# Substitutions in an antibody Fv against the anti-sigma F factor antagonist

A histidine, displayed on a helix between a tyrosine and a phenylalanine, marked the site examined on the anti-sigma F factor antagonist from Bacillota. The binder was an antibody Fv with a heavy chain (HC) and a light chain (LC). All structures and effects on binding described here were computed, and none was measured in a laboratory.

Target sequence: MVITTLINKGVLVVRVDGELDMHVTDDFRNTLDKCMDNTGIKEVILNLQRVEFIDSSGIGAILGRYKKIHFMGGSLCIVGIQPVVMRIFELSGLFKIIKTYPTETDAFTCL

Starting Fv: VH: QVQLVQSGAEVKKPGASVKVSCKASGYDFAGHPMHWVRQAPGQGLEWMGYIWAYLDLIKYNEKFRGKATMTSDTSASTAYMELSSLRSDDTAVYYCARQMFGSKSFDYWGQGTTVTVSS VL: DIVMTQSPSTLSASVGDRVTITCKASQDIRRFLAWYQQKPGKAPKLLISDANRLQSGVPSRFSGSGSGTEFTLTISSLQPDDFATYFCQQGRSATWTFGQGTKLEIK

Structure prediction before any mutation:
């Protein structure tokens, strides 16, 4: 799993490449927390366009970070959920909690 | 249809406590934060905090920490707010309000519960 | 906390008038602003979310505009049902804060 971060228009964009599972959830949490701490940014776009596998631990890590960001008064949305992982997002109920968009561009037009 | 129905008006003496209820219907209660907002006589609206049952998350406005205690019963689709050590300046109308999905706005409000504290 | 300041505090107008109410935030709140209508003895009612998104069932004579620190609520042709108090509300911070209100009275 590789994580790329950048700042665009005061928003932290987090791009994940690879599998998001129980082996990497600590790294995912720590990377996101450090970026928010270092920048003071609490408005986040999570890009999963290059994620073809996610398990329940990965879903839990996303929800845990959403809970933290929401408590801080920030926001988190998800872009680029692939069809191959769509089912686990549906079963988790995540779509009832977190806004999703097809692309980063779509997410920015709603900010 | 989304509906929030609050418990009836209360008259209390200083030092007492009161528990206000807000029964929700017509939506997934746990999936939306439930906010509490007060309005003192002739004054504006003041946010008190929220409870979000799905995430097991409670946040208080620091002004009301220790004064207000927010709880919920998901099986009854009901939120509660208890006010302790009541004073005359706690006299207000207390509203529950549902947070709209994908927004920071409150799209449905209870009818309000008047709490009067008099000596 | 982010302070929300409304103007005017009171506005007298006649049926058919175009009415504008303004709301200023002490900090940049992007589009995270809501407008509410409240009648005496009633709960607030959401009119506009996210600065300009009209709620279902709200008449199209209501509109919102602005972003950042300055926002407006406009009623294009005032109706008898529109005499009420209007509040703005920010939701960008970790707390929610409301403007002090604008009372719209019949002339």
């Amino acid at each position: 799993m590789v994580i790329t971060t950048l700042i665009n228009k005061g928003v932290l964009v987090v791009r994940v490449d690879g599998e998001l599972d129980m082996h990497v959830t600590d790294d995912f949490r720590n990377t996101l927390d450090k970026c928010m701490d270092n920048t003071g940014i609490k408005e986040v776009i999570l890009n999963l366009q290059r994620v073809e596998f996610i398990d329940s631990s990965g879903i839990g890590a996303i929800l845990g970070r959403y809970k933290k960001i929401h408590f801080m008064g920030g926001s988190l949305c998800i872009v680029g959920i692939q069809p191959v992982v769509m089912r686990i997002f549906e079963l988790s109920g995540l779509f009832k909690i977190i806004k999703t968009y097809p692309t980063e561009t779509d997410a920015f037009t709603c900010l | 249809q989304v509906q929030l129905v609050q418990s009836g008006a209360e008259v209390k003496k200083p030092g007492a406590s009161v528990k206000v209820s807000c029964k929700a219907s017509g939506y997934d209660f746990a999936g939306h934060p439930m906010h509490w907002v007060r309005q003192a006589p002739g004054q504006g609206l003041e946010w008190m905090g929220y409870i979000w049952a799905y995430l097991d998350l409670i946040k208080y406005n620091e002004k009301f920490r220790g004064k207000a205690t927010m709880t919920s019963d998901t099986s009854a689709s009901t939120a509660y707010m208890e006010l302790s050590s009541l004073r005359s300046d706690d006299t207000a109308v207390y509203y529950c309000a549902r947070q709209m999905f994908g927004s920071k706005s409150f799209d449905y409000w209870g009818q309000g519960t008047t709490v009067t504290v008099s000596s | 906390d982010i302070v929300m300041t409304q103007s005017p505090s009171t506005l007298s107008a006649s049926v058919g008038d175009r009415v504008t109410i303004t709301c200023k935030a002490s900090q940049d709140i992007r589009r995270f602003l809501a407008w509410y209508q409240q009648k005496p003895g009633k709960a607030p009612k959401l009119l506009i979310s996210d600065a300009n998104r009209l709620q279902s069932g709200v008449p199209s004579r209501f509109s919102g505009s602005g972003s950042g620190t300055e926002f407006t609520l406009t009623i294009s042709s005032l109706q008898p049902d529109d005499f009420a108090t209007y509040f703005c509300q920010q939701g960008r911070s970790a707390t929610w804060t409301f403007g002090q209100g604008t009372k719209l009275e019949i002339k």

Numbering ran sequentially along each chain rather than by an antibody scheme. Binder residues carry the prefix HC or LC, and residues without a prefix belong to the target. Each mutant was built on the current lead, meaning the best design up to that point, and compared with it.

## HC G31A

HC G31, in CDR-H1, made only glancing contact with target I97. Judged against the starting design, HC G31A conferred greatly improved predicted binding, and the mutant became the current lead. The alanine lightly touched K96 and I97, and nearby HC D28 gained a salt bridge with K96. Alanine is less flexible than glycine and may have steadied the loop in a shape suited to that charge pair.

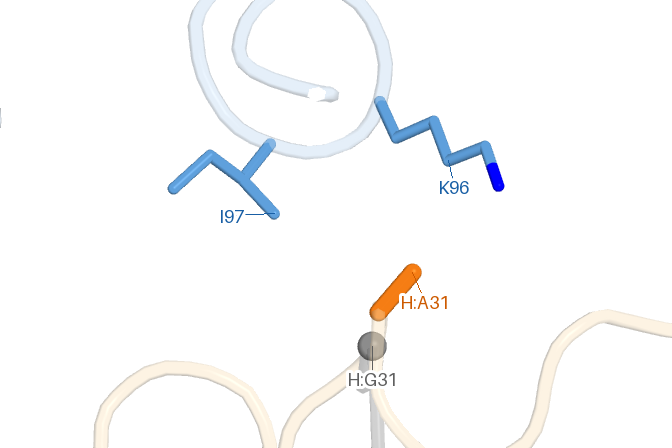
HC G31A beside target K96 and I97, with the old side chain in gray, the new one in orange and target residues in blue. Throughout, dashed lines are the polar contacts of just the one model drawn; the text follows the consensus of the predictions, so the two can differ.

## HC P33Y

HC P33, also in CDR-H1, grazed H70 before its substitution by tyrosine. The predicted affinity of this mutant came out far behind the current lead, and proline was retained. No reliable bound arrangement emerged. The large ring may have lacked room near H70, or the loop may have depended on the rigidity of proline.

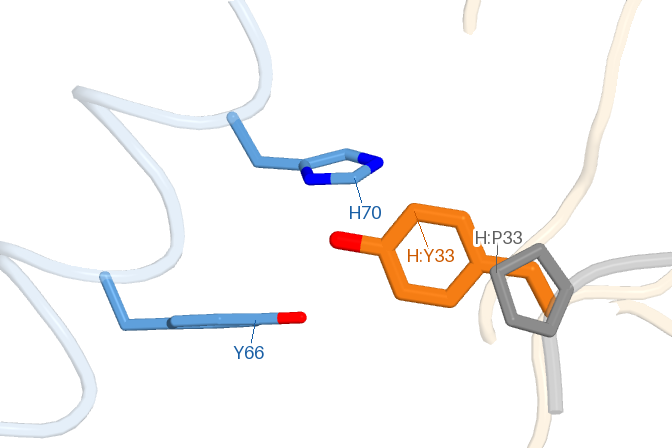
HC P33Y with target Y66 and H70.

## HC W52L

HC W52, in CDR-H2, lay against Y66, H70 and I97. Substitution with leucine seemed to hurt modelled binding and was not kept. Leucine only brushed Y66 and H70. Elsewhere, HC K59 lost its hydrogen bond to the F71 backbone, while the LC R92 backbone gained one to K42. A short, branched side chain probably could not cover this patch as a flat ring did.

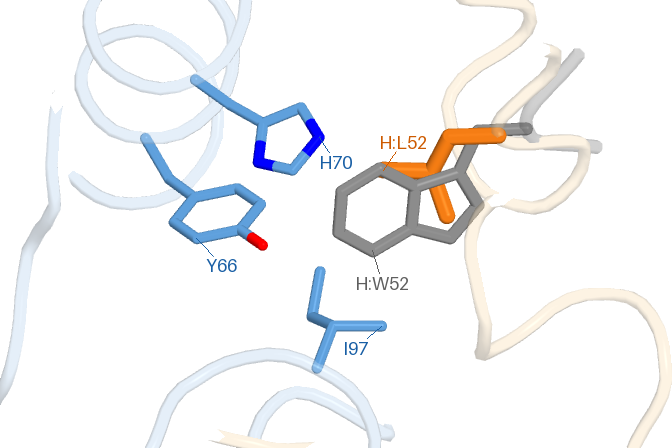
HC W52L with target Y66, H70 and I97.

## HC Y54L

HC Y54, in CDR-H2, hydrogen-bonded to the S92 backbone and rested on I97. When HC Y54L was applied, predicted binding went down, leaving the lead unchanged. Leucine still met I97 but could not form the hydrogen bond, and a new bond from the LC R92 backbone to K42 did not compensate. Hydrophobicity alone appeared insufficient, perhaps because leucine lacked the reach and flat face of the ring.

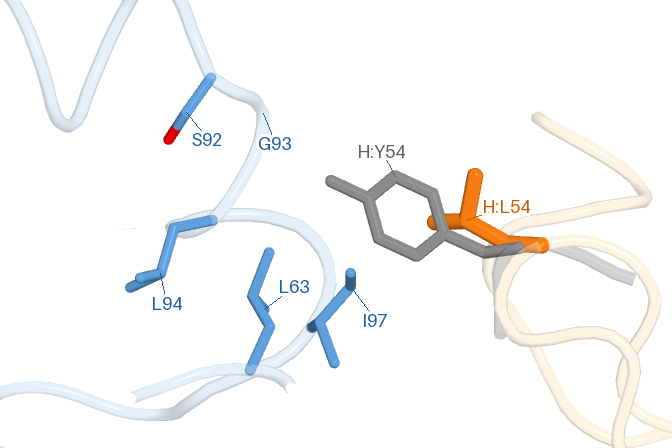
HC Y54L with target L63, S92, G93, L94 and I97.

## HC K104T and LC A94W

This mutant paired threonine at HC 104 with tryptophan at LC 94. HC K104, in CDR-H3, had hydrogen-bonded to the backbone of G73 and G74, while LC A94, in CDR-L3, had skimmed F71, M72 and G73. Judged against the current lead, the pair conferred sharply diminished predicted binding and was dropped. The Fv could not be placed with confidence. Lost hydrogen bonds and crowding by tryptophan were both plausible, and this mutant did not separate them.

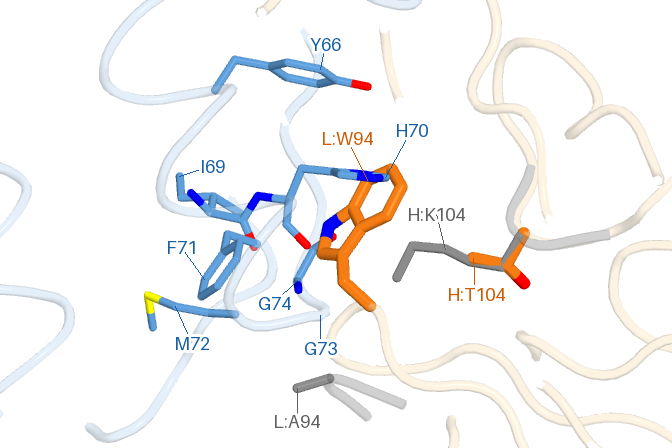
HC K104T and LC A94W, overlaid on the earlier design's pose, near target H70, F71, M72, G73 and G74.

## HC Y54T

Threonine replaced HC Y54, the tyrosine that contacted I97 and the S92 backbone. The computed affinity fell far behind that of the current lead, which was retained, and no dependable complex was obtained. Threonine has a hydroxyl but is much shorter than tyrosine. Together with the leucine result, this suggested that the position needed a large, preferably aromatic, side chain.

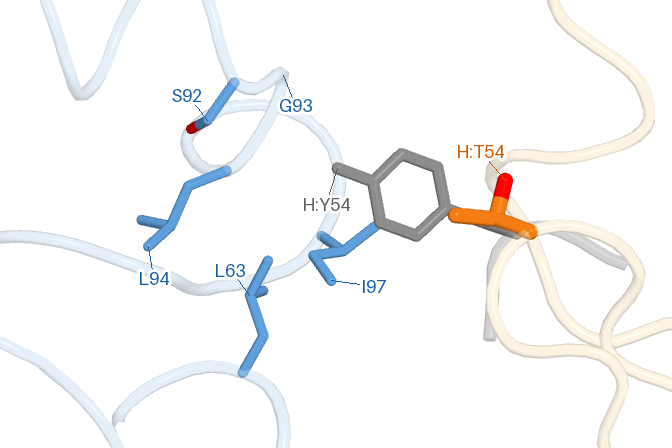
HC Y54T, overlaid on the earlier design's pose, with target L63, S92, G93, L94 and I97.

## HC K104T

HC K104, the partner of the G73 and G74 backbone, was changed to threonine on its own. The substitution seemed to hurt predicted binding severely and was set aside. The binding geometry was again uncertain, so this change sufficed for a large loss without LC A94W. The long lysine side chain can deliver an amine to exposed backbone carbonyls, which threonine probably could not reach.

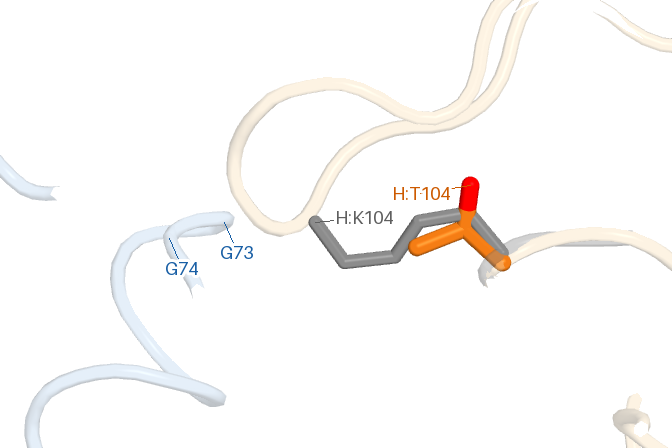
HC K104T, overlaid on the earlier design's pose, with target G73 and G74.

## HC W52F

Phenylalanine replaced HC W52, whose indole covered Y66, H70 and I97. With this substitution, predicted binding went up, and the mutant became the current lead. Phenylalanine kept the same partners. In addition, HC Y54 gained packing against G93, LC R31 against C110, and the LC R92 backbone bonded to K42. Unlike leucine, the smaller ring preserved the aromatic contact, and it may have let the Fv settle closer than tryptophan allowed.

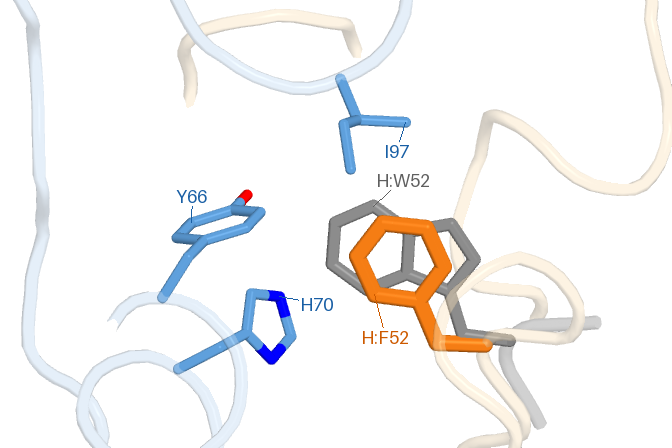
HC W52F with target Y66, H70 and I97.

## HC F101S

HC F101, in CDR-H3, stretched across K96, I97, I98 and K99. Relative to the current lead, HC F101S conferred diminished modelled binding and was not adopted. Serine retained only a faint contact with K99, and HC Y54 lost its packing against L63 and G93. The phenyl ring likely buried nonpolar surface along this segment and helped position CDR-H2.

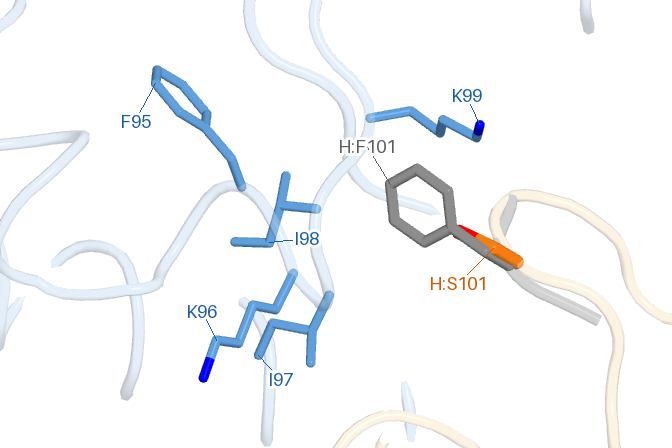
HC F101S with target F95, K96, I97, I98 and K99.

## HC Y54F and LC R53T

Phenylalanine at HC 54 was combined with threonine at LC 53. HC Y54 had contacted L63, G93 and I97 and bonded to the S92 backbone. LC R53, in CDR-L2, had no persistent contact, although it lay near the like-charged K99 in the starting design. The predicted affinity of the mutant came out ahead of the current lead, and both substitutions were carried forward.

HC F54 lay against G93 and I97 without the hydrogen bond, and LC T53 made no lasting contact. The ring therefore seemed more important than the hydroxyl. Removing the arginine may also have eased repulsion, but neither substitution could be credited alone.

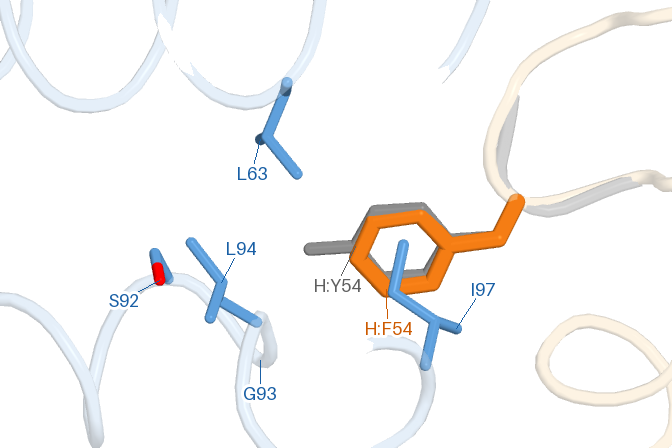
HC Y54F with target L63, S92, G93, L94 and I97.

## HC F101G

Glycine replaced HC F101, removing the ring that spanned K96 through K99. This seemed to hurt predicted binding, so phenylalanine stayed. As with serine, only a marginal contact with K99 remained. The agreement between these small residues pointed to lost packing as the likely cause.

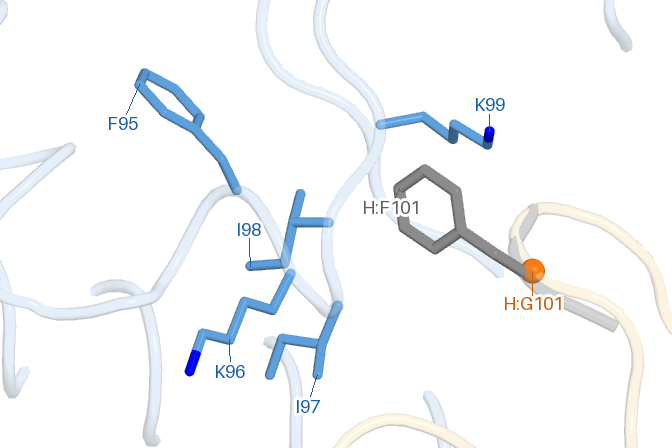
HC F101G with the target segment from F95 to K99.

## LC I29V

LC I29, in CDR-L1, had no sustained contact with the target. When it was shortened to valine, computed binding stayed about flat, and the current lead kept isoleucine. Valine did not engage the target either, consistent with a conservative change outside the contact surface.

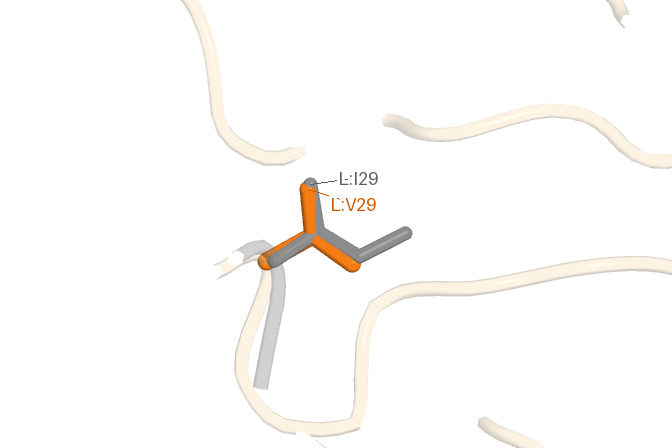
LC I29V, with no target residue close enough to be drawn.

## HC G102R

HC G102, in CDR-H3, lightly touched K99. Judged against the current lead, HC G102R conferred weaker predicted binding and was not kept. The arginine's backbone hydrogen-bonded to K99, but LC R30 lost its bond to the K9 backbone and its packing against E43, and LC R31 lost its packing against C110. A bulky cation beside a target lysine may have shifted the Fv at the expense of CDR-L1.

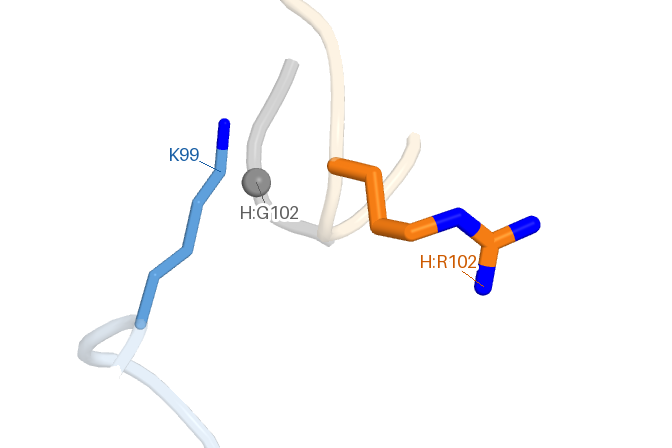
HC G102R with target K99.

## HC L55Y and HC G102D

Tyrosine at HC 55 was introduced with aspartate at HC 102. HC L55, in CDR-H2, had nestled against Y66, K67 and I97, with its backbone bonded to K67, and HC G102 had grazed K99. The modelled affinity came out far behind the current lead, and neither substitution was retained. No trustworthy placement was found. Tyrosine may have overfilled the leucine's space, or CDR-H3 may have needed glycine, but the effects were not separable.

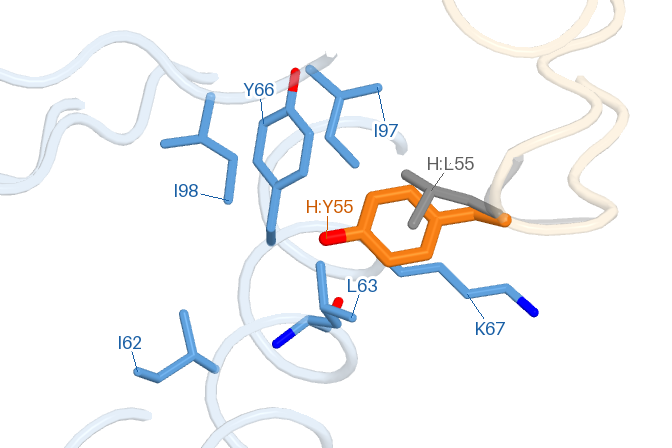
HC L55Y, overlaid on the earlier design's pose, near target L63, Y66, K67 and I97.

## HC L55N

Asparagine replaced HC L55 at its contact with Y66, K67 and I97. The substitution seemed to hurt predicted binding greatly and was discarded. The complex was too uncertain for contacts to be assigned. Because asparagine is close to leucine in size but polar, the result suggested a need for nonpolar surface here.

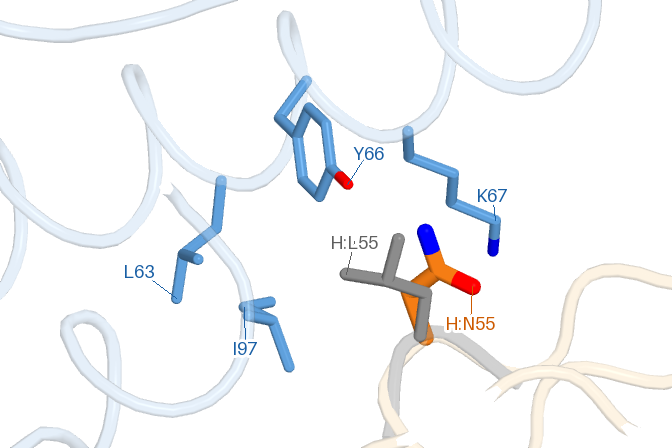
HC L55N, overlaid on the earlier design's pose, with target L63, Y66, K67 and I97.

## HC K59T

HC K59, in CDR-H2, leaned on F71 and hydrogen-bonded to its backbone. When HC K59T was applied, predicted binding rose, and the mutant became the current lead. Threonine kept the F71 packing without that bond, while HC Y50 gained a hydrogen bond to the H70 backbone. A compact side chain may have met F71 at a lower cost in flexibility and allowed HC Y50 a better approach.

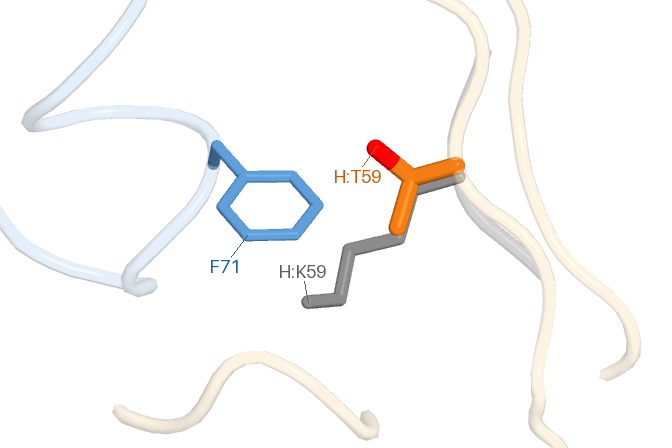
HC K59T with target F71.

## LC R31N

LC R31, in CDR-L1, bonded to the C110 backbone and lay along C110 and L111 at the target's C terminus. Compared with the current lead, LC R31N conferred essentially no change in predicted binding and was not carried forward. Asparagine only skimmed L111, and LC R30 lost its bond to the L111 backbone. The lost contacts did not explain the even result, unless these peripheral interactions contributed little.

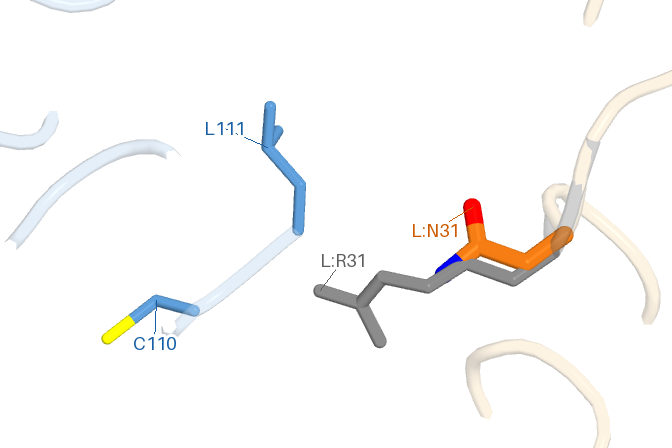
LC R31N with target C110 and L111.

## LC R31G and LC G91T

Glycine replaced LC R31, the partner of C110 and L111, and threonine replaced LC G91, which brushed G73 from CDR-L3. The predicted affinity came out far behind the current lead, and the pair was rejected. LC G31 had no stable contact, and LC T91 still only brushed G73. HC K104 lost its bond to the G74 backbone, and LC R30 lost its K9 bond and E43 packing. New contacts of HC A31 with K96, HC L57 with H70 and LC R30 with the G10 backbone did not compensate.

Since asparagine had been tolerated at LC 31, added bulk at LC 91 may have disturbed HC K104. A loosening of CDR-L1 by glycine could not be excluded.

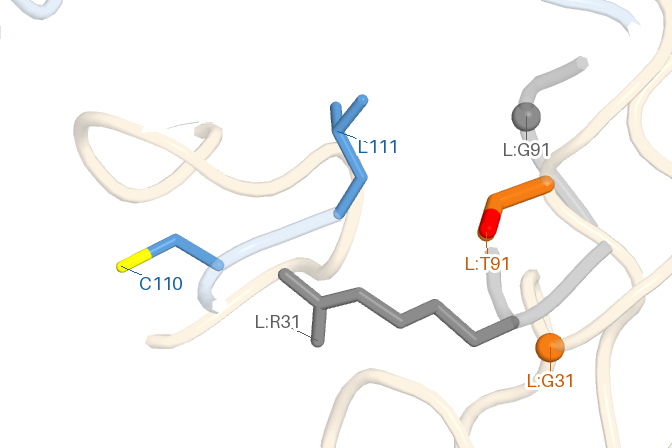
LC R31G and LC G91T, with target C110 and L111.

## HC G31A, W52F, Y54F and K59T with LC R53T

The best design overall was the lead obtained with HC K59T. It carried these five substitutions, ranked far above the starting Fv in predicted binding and had a confidently modelled interface.

Final Fv: VH: QVQLVQSGAEVKKPGASVKVSCKASGYDFAAHPMHWVRQAPGQGLEWMGYIFAFLDLITYNEKFRGKATMTSDTSASTAYMELSSLRSDDTAVYYCARQMFGSKSFDYWGQGTTVTVSS VL: DIVMTQSPSTLSASVGDRVTITCKASQDIRRFLAWYQQKPGKAPKLLISDANTLQSGVPSRFSGSGSGTEFTLTISSLQPDDFATYFCQQGRSATWTFGQGTKLEIK

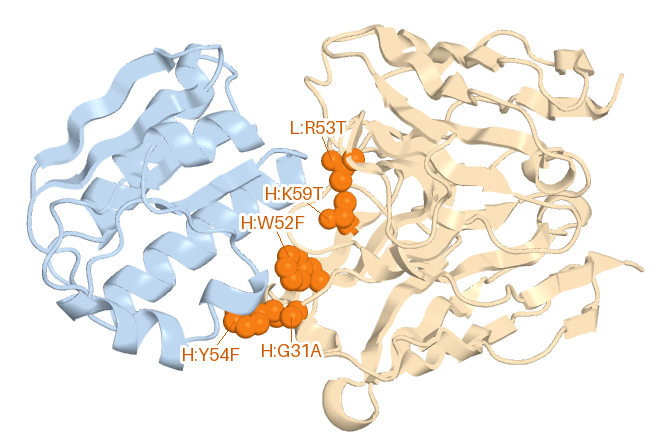
The whole final complex, with the target in pale blue, the binder in pale orange and side chains that differ from the start as orange spheres.

## What the predictions favored

The predictions favored a largely nonpolar CDR-H2 surface over Y66, K67, H70, F71 and I97. This meant aromatic rings at HC 52 and HC 54, both phenylalanine in the best design, with leucine at HC 55 and threonine in preference to lysine at HC 59. HC Y50 and HC L57 completed that surface but were not varied. In CDR-H3, the favored residues were phenylalanine at HC 101, across K96 to K99, and lysine at HC 104, reaching the G73 and G74 backbone. Alanine was strongly preferred to glycine at HC 31 and came with a salt bridge from HC D28 to K96. The light chain added polar contacts, including a salt bridge from LC R92 to E43, and tolerated LC I29V and LC R31N.

The predictions argued against replacing the interface rings with smaller nonaromatic side chains, making HC 55 polar, shortening HC K104, or adding bulk at HC 33 or HC 102. Larger residues at HC 55, LC 91 and LC 94 also warranted caution, although each was tested only alongside another substitution.